Antibody replacements at a helix and loop site on YgiN

A phenylalanine on a helix marks this site on YgiN, a quinol monooxygenase from Microbulbifer. The starting antibody Fv rests against it and reaches onto neighboring loops. All structures and outcomes here are model predictions rather than experimental results.

Target: MDGYTVSVVFEANNDQVEEMEEVVKDVYLPSIRESGMREYRWYRSRQNPNTFLLFMTWDSQAAFQAHVNTPHIQKAEADFVSKGILVKPAPESYWQYIKP

Starting design: VH: EVQLVESGGDLVKPGGSLKLSCAASGFTRPALAMSWVRQTPDKRLEWVATILNYDGKTYYPDSVKGRFTISRDNAKNTLYLQMSSLKSEDSAMYYCARLIFSFSGWTYYWGQGTLVTVSA VL: DIVMTQSPSSLTVTAGEKVTMSCTSSQSNKKAERGNKLLTWYQQKPGQPPKVLIYWISYRHSGVPDRFTGSGSGTDFTLTISSVQAEDLAVYYCQNFRGSPQTFGGGTKLELK

Computed backbone of the complex, before any changes:
Amino acid sequence: MDGYTVSVVFEANNDQVEEMEEVVKDVYLPSIRESGMREYRWYRSRQNPNTFLLFMTWDSQAAFQAHVNTPHIQKAEADFVSKGILVKPAPESYWQYIKP
Amino acid sequence: EVQLVESGGDLVKPGGSLKLSCAASGFTRPALAMSWVRQTPDKRLEWVATILNYDGKTYYPDSVKGRFTISRDNAKNTLYLQMSSLKSEDSAMYYCARLIFSFSGWTYYWGQGTLVTVSA
Amino acid sequence: DIVMTQSPSSLTVTAGEKVTMSCTSSQSNKKAERGNKLLTWYQQKPGQPPKVLIYWISYRHSGVPDRFTGSGSGTDFTLTISSVQAEDLAVYYCQNFRGSPQTFGGGTKLELK
Repeated sequence: MDGYTVSVVFEANNDQVEEMEEVVKDVYLPSIRESGMREYRWYRSRQNPNTFLLFMTWDSQAAFQAHVNTPHIQKAEADFVSKGILVKPAPESYWQYIKP
Repeated sequence: EVQLVESGGDLVKPGGSLKLSCAASGFTRPALAMSWVRQTPDKRLEWVATILNYDGKTYYPDSVKGRFTISRDNAKNTLYLQMSSLKSEDSAMYYCARLIFSFSGWTYYWGQGTLVTVSA
Repeated sequence: DIVMTQSPSSLTVTAGEKVTMSCTSSQSNKKAERGNKLLTWYQQKPGQPPKVLIYWISYRHSGVPDRFTGSGSGTDFTLTISSVQAEDLAVYYCQNFRGSPQTFGGGTKLELK
């Protein structure tokens, strides 16, 4: 299955989990309405309650680039900085679909 | 190749006005924020103004609030600093700084600076 | 307002020596400590603009040699150069990124003997 798949693991400061949840709520609906969105799912780690996974697939790399340029993602990034939500940087991981 | 180029620095008398520009090119990710930071002759760095990309809100330290205005023209990829009521302590090298945030990290890109001298 | 204090103001060392410089934030409450995690170190070589060296206290920016190490927590932060090279001659600044006002330390000038 083609597409452009990206994941991010966010580790929130233990006393910033509610702020992280607010960011998740704020970005979810605008993101699933974007052109070229195939999947946009947030998960909470079962092992570490401060850890969140974002897993997303876009029609193309260009659709992903348009996503990162939206006002709702820019606001989320500003909130991460101004509120100091993350423990550490959250690098993007890129995935290729494997059809078994 | 990413580039930030400041311009508009000049010699100006106290009480005068000056408008600085910063042209951005080569960036593939939007700025989270754009800032002006100045370096005084004693090499001290001082934050001067910030504009947030997503909502356009602006922030200033008390030392320049009411005298300086940061603005942008997104169509031209250009940041501005309008300075008025200039004082001798405003003499500095003015740097444009662009904050690019990605989830992998962030970086602050600095231009080469433009020199402002306020002198009688 | 947060004050970032750097020490020493200057260092003169021999190439190959280990160098340590410090940066201290005036605020220690929980909100300030979260903001202090965005602590950034800059290197400014003579005649050049500052460039990011270390962000998030301890993460090296792309292309920064491993001899540069950032560390610290709470209000106290350290930049270490394990074996100083000639190209490391610069002024080093720390900055707290959080909020307004953004503040820089006064700098530490590194010179080689």

Numbering runs sequentially along each chain. Antibody residues are labeled heavy-chain or light-chain, and the others belong to the target. The baseline is the best design so far.

Round 1 makes heavy-chain R29H and S102L. All told, the variant is predicted to bind about as well as the baseline. In CDR-H1, the histidine trades a salt bridge with target E92 for contact with N69, while the leucine in CDR-H3 finds no steady partner. That bridge appears dispensable here. Neither replacement is kept.

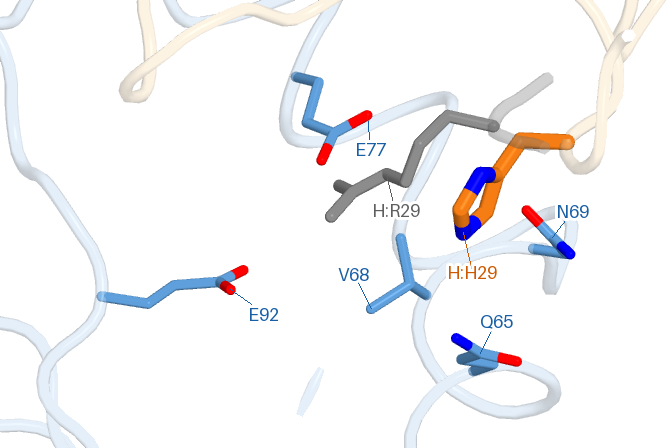
Heavy-chain R29H near target N69 and E92, with the old side chain gray, the new one orange and target residues blue. The close-ups each come from a single predicted structure, whose polar contacts are dashed; only those that persist from model to model count as bonds in the text.

Round 2 combines heavy-chain N53G and F101Y with light-chain L38F, and should come out roughly level in predicted binding. Glycine gives up a hydrogen bond to target Q74, and tyrosine keeps E77 and F80 but loses V81. The larger phenylalanine spans V81 and G84, so gains and losses may cancel. The baseline stands.

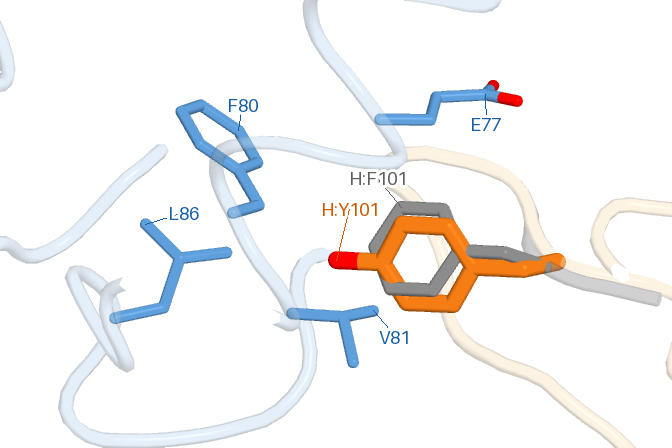
Heavy-chain F101Y with target E77, F80 and V81.

After round 3's heavy-chain R29Y and light-chain R34L and Y59H, the computed affinity is lower. The arginines had paired with target E92 and D15, and the original tyrosine lay against P89. Removing both positive charges may hurt, but the variant has no reliable placement to show why. It is dropped.

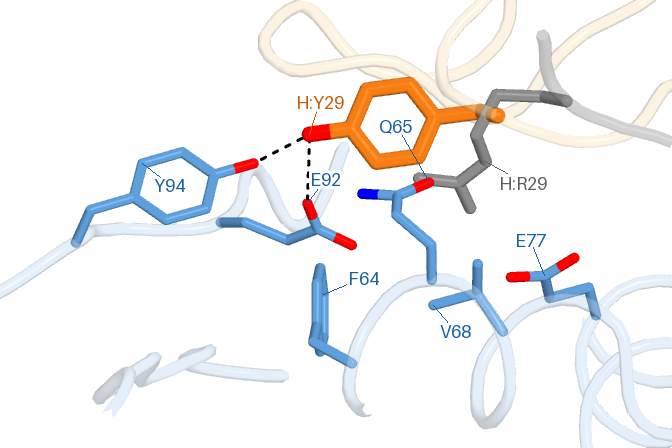
Heavy-chain R29Y with target V68, E77 and E92.

Think of round 4, heavy-chain S104I with light-chain K37R and L38T, as about neutral for predicted binding. Isoleucine still touches target P91, though the backbone hydrogen bond to A90 goes. Arginine preserves the bond to N13, and the smaller threonine lets go of V81. A new hydrogen bond from light-chain R34 to Q16 may compensate. Nothing carries forward.

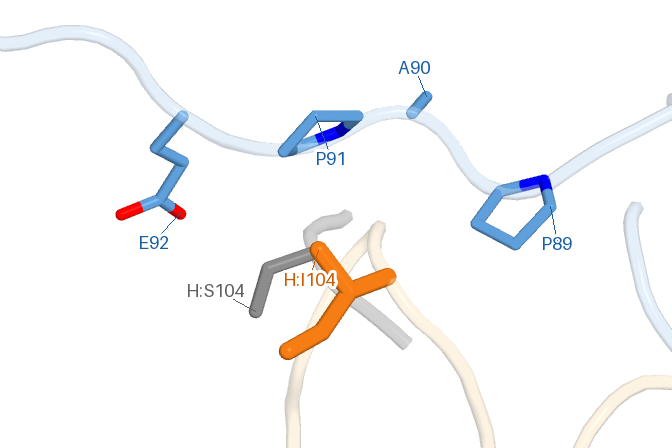
Heavy-chain S104I with target A90 and P91.

Round 5 makes heavy-chain L32W and F103I with light-chain W56E. The variant is predicted to bind far more weakly, and is discarded. The leucine had covered target E77, A78 and V81, the phenylalanine had reached V8, F10 and F80, and the tryptophan had lain along L86 to P89. Disrupting so much largely nonpolar packing is a plausible cause, though no dependable pose emerges.

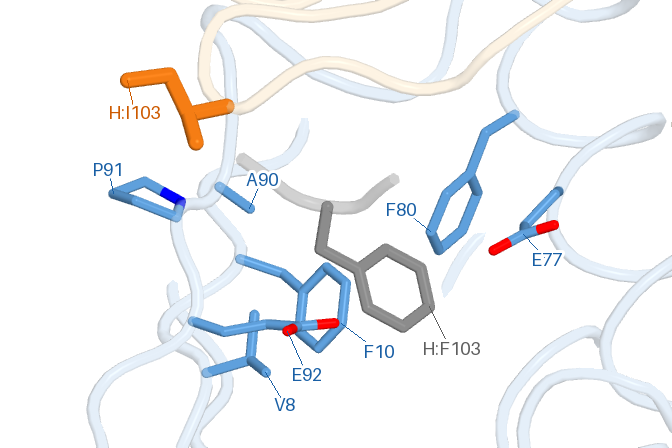
Heavy-chain F103I laid onto the earlier design's pose, with target V8, F10 and F80.

Round 6 introduces heavy-chain Y54M and F101N with light-chain Y59F, and is expected to fall behind the baseline. Methionine retains target K75 but loses Q74 and A78. Asparagine hydrogen-bonds to E77 while abandoning F80 and V81, and the new phenylalanine adds K88 to P89. The polar bond probably cannot repay the lost aromatic packing. The baseline stays.

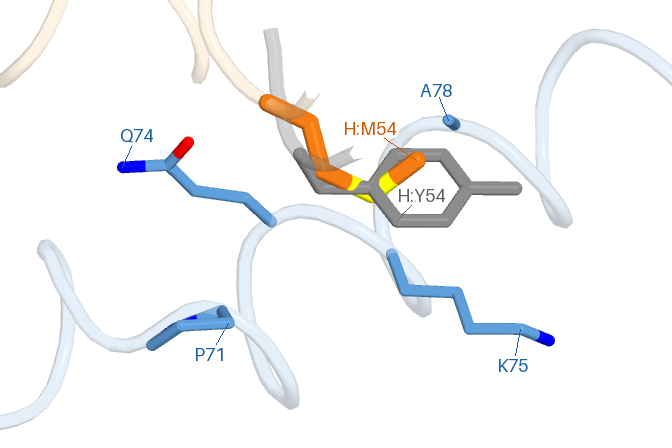
Heavy-chain Y54M with target Q74, K75 and A78.

After round 7's heavy-chain F103Y and light-chain R34D and Y55E, modelled affinity falls. The new tyrosine sits against target E92, away from the patch around F10 and F80, where its hydroxyl may fit poorly. Aspartate loses the bridge to the like-charged D15, and glutamate leaves P89. Heavy-chain R29 and light-chain K37 also lose their bonds to E92 and N13. The set is dropped.

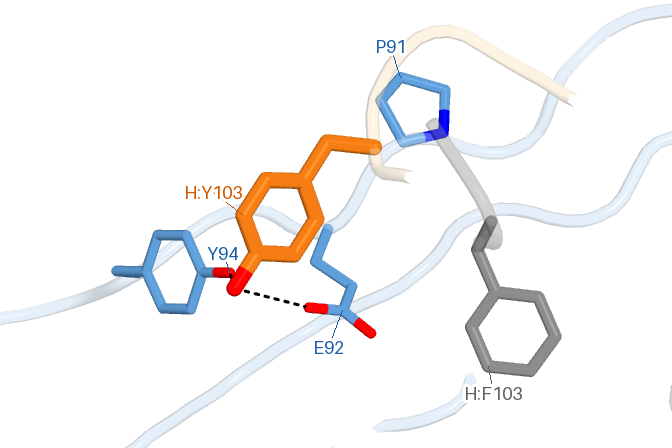
Heavy-chain F103Y with target P91, E92 and Y94, the old binder laid onto the new pose.

Round 8, heavy-chain F101Y and S104E with light-chain L38I, amounts to a roughly neutral change in predicted binding. Tyrosine leaves target F80 and V81 but hydrogen-bonds to the A90 backbone, perhaps making up for glutamate, which loses serine's hold on A90 and P91. Isoleucine keeps V81. None is retained.

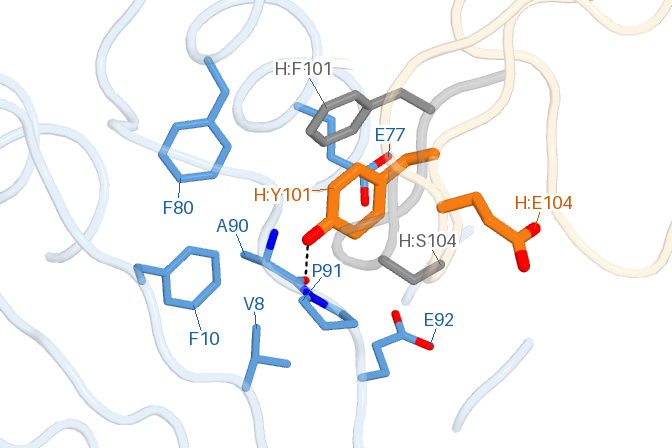
Heavy-chain F101Y and S104E with target E77, F80, A90 and P91.

Round 9 makes light-chain Y55F alone, and the variant is predicted to bind much as before. Either ring at this framework position rests on target P89, suggesting that the hydroxyl adds little. Tyrosine stays.

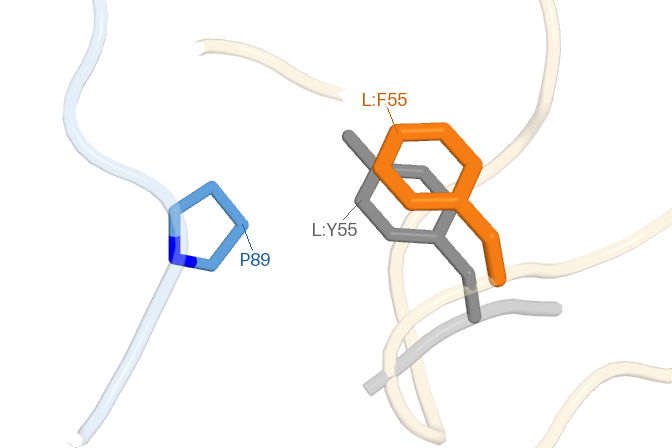
Light-chain Y55F with target P89.

If round 10's heavy-chain P30K is tested, the prediction puts it ahead of the baseline. Proline touched target N69 and Q74, whereas lysine lies against N69 and bonds to it through its backbone. Heavy-chain A31 gains a backbone hydrogen bond to Q74, and heavy-chain N53 packs against that residue too. Proline restricts the backbone and lacks an amide hydrogen, so freeing CDR-H1 may matter more than adding charge. This becomes the baseline.

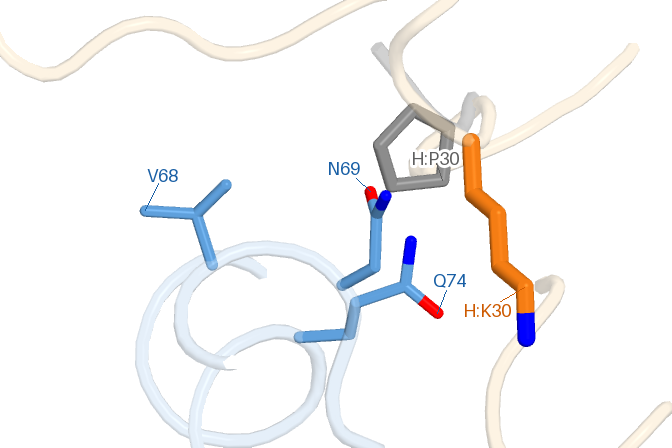
Heavy-chain P30K with target V68, N69 and Q74.

After round 11's heavy-chain R29K and light-chain L38F and G99L, predicted affinity is higher. Lysine bridges to target E77, where arginine had engaged E92 and V68. Phenylalanine again spans V81 and G84, leucine settles onto the V81 that glycine only grazed, and light-chain F97 joins them. Enclosing this nonpolar valine plausibly helps, although no replacement is isolated. All three carry forward.

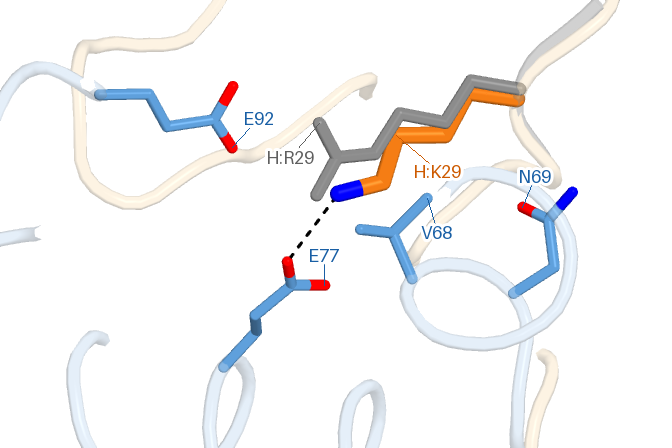
Heavy-chain R29K with target V68, E77 and E92.

Think of round 12, heavy-chain Y54R and S104Q, as a large downgrade to predicted binding. Glutamine keeps target P91, but arginine loses tyrosine's contacts with P71 and Q74 and remains beside the like-charged K75. Heavy-chain A31, L32 and N53 also lose contacts with Q74, though the leucine gains V81. The ring may help seat these loops on the helix. Both replacements are discarded.

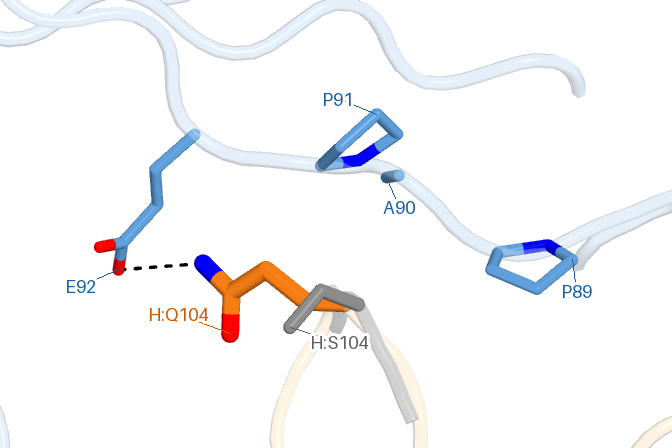
Heavy-chain S104Q with target A90 and P91.

Round 13 makes heavy-chain K29M and L32T with light-chain W56E. All told, computed binding is far weaker. Methionine cannot form the salt bridge to target E77, threonine offers less nonpolar surface to the helix, and glutamate cannot mimic a broad ring over L86, K88 and P89. With no trustworthy pose, these explanations remain tentative. The baseline holds.

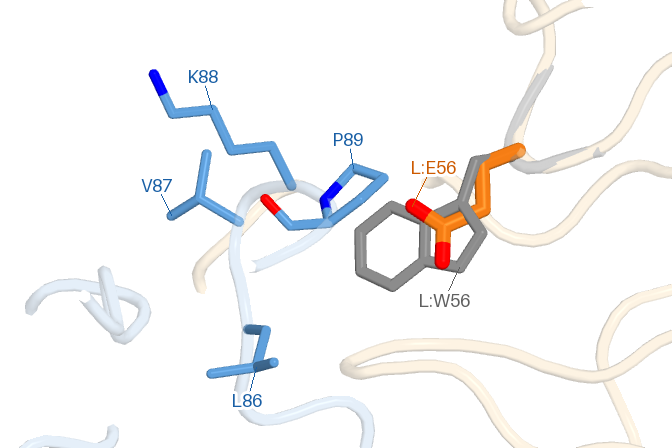
Light-chain W56E laid onto the earlier design's pose, with target L86, K88 and P89.

Round 14 pairs heavy-chain A33S with light-chain P101S, and should come out ahead in predicted binding. Neither position steadily touches the target, before or after. Heavy-chain K29 gains target V68 while light-chain F97 loses V81, so the contacts do not explain the result. Both serines are kept.

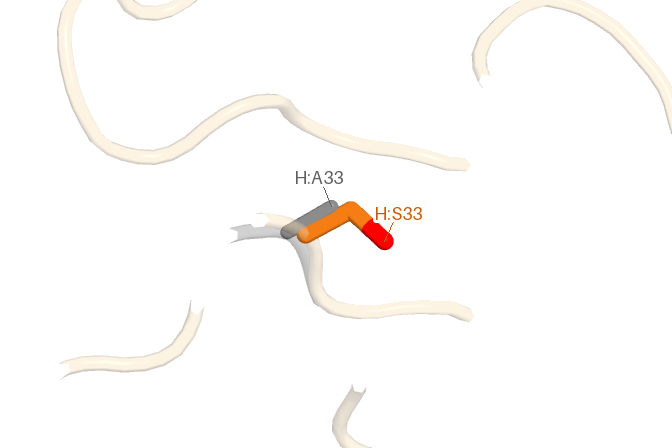
Heavy-chain A33S, with no target residue close enough to draw.

After round 15's heavy-chain Y108T and light-chain G35L and H61Q, the expected affinity rises. None of the old residues held the target, and only the leucine now does, against K83, whose long aliphatic stem could suit it. Heavy-chain F103 and W106 gain packing on target A90 and V81, and light-chain R34 reaches G84, while heavy-chain L32 leaves Q74. Wider coverage may explain the gain. All three are kept.

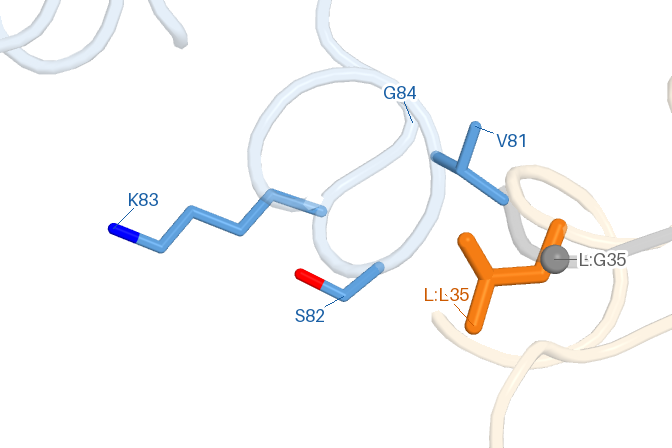
Light-chain G35L with target V81, S82, K83 and G84.

This is the best design overall, with a confidently modelled interface and far better predicted binding than the start. It carries heavy-chain R29K, P30K, A33S and Y108T, and light-chain G35L, L38F, H61Q, G99L and P101S.

Final design: VH: EVQLVESGGDLVKPGGSLKLSCAASGFTKKALSMSWVRQTPDKRLEWVATILNYDGKTYYPDSVKGRFTISRDNAKNTLYLQMSSLKSEDSAMYYCARLIFSFSGWTTYWGQGTLVTVSA VL: DIVMTQSPSSLTVTAGEKVTMSCTSSQSNKKAERLNKFLTWYQQKPGQPPKVLIYWISYRQSGVPDRFTGSGSGTDFTLTISSVQAEDLAVYYCQNFRLSSQTFGGGTKLELK

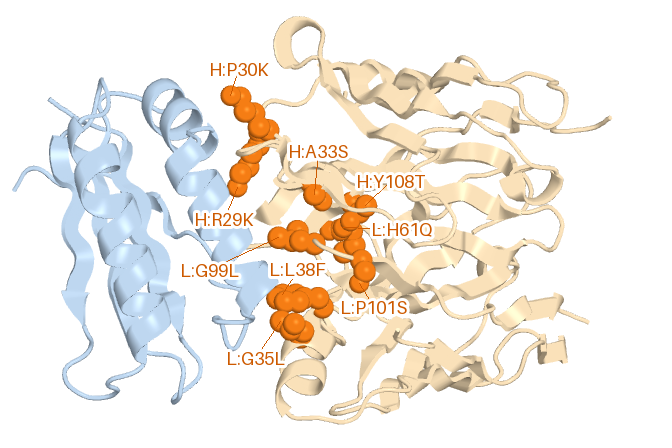
The final complex, with the target pale blue, the binder pale orange and changed side chains as orange spheres.

The predictions favor nonpolar packing edged with polar bonds. Keep phenylalanine at heavy-chain 103 against target F10 and F80, aromatics at heavy-chain 54 and 101, and leucine at heavy-chain 32 along the helix. Bulky nonpolar residues at light-chain 38 and 99 suit target V81, as leucine at light-chain 35 suits K83, while rings at light-chain 56 and 59 cover P89. At the edges, the models favor heavy-chain K29 facing target E77, light-chain R34 facing D15, and a CDR-H1 backbone free to bond with N69 and Q74.

Avoid proline at heavy-chain 30. Be wary of acids at light-chain 34, 55 or 56, of removing the rings at heavy-chain 54 or 101, and of changing heavy-chain L32 or F103. These changes appear only in combinations with weaker predicted binding, so their individual costs remain uncertain.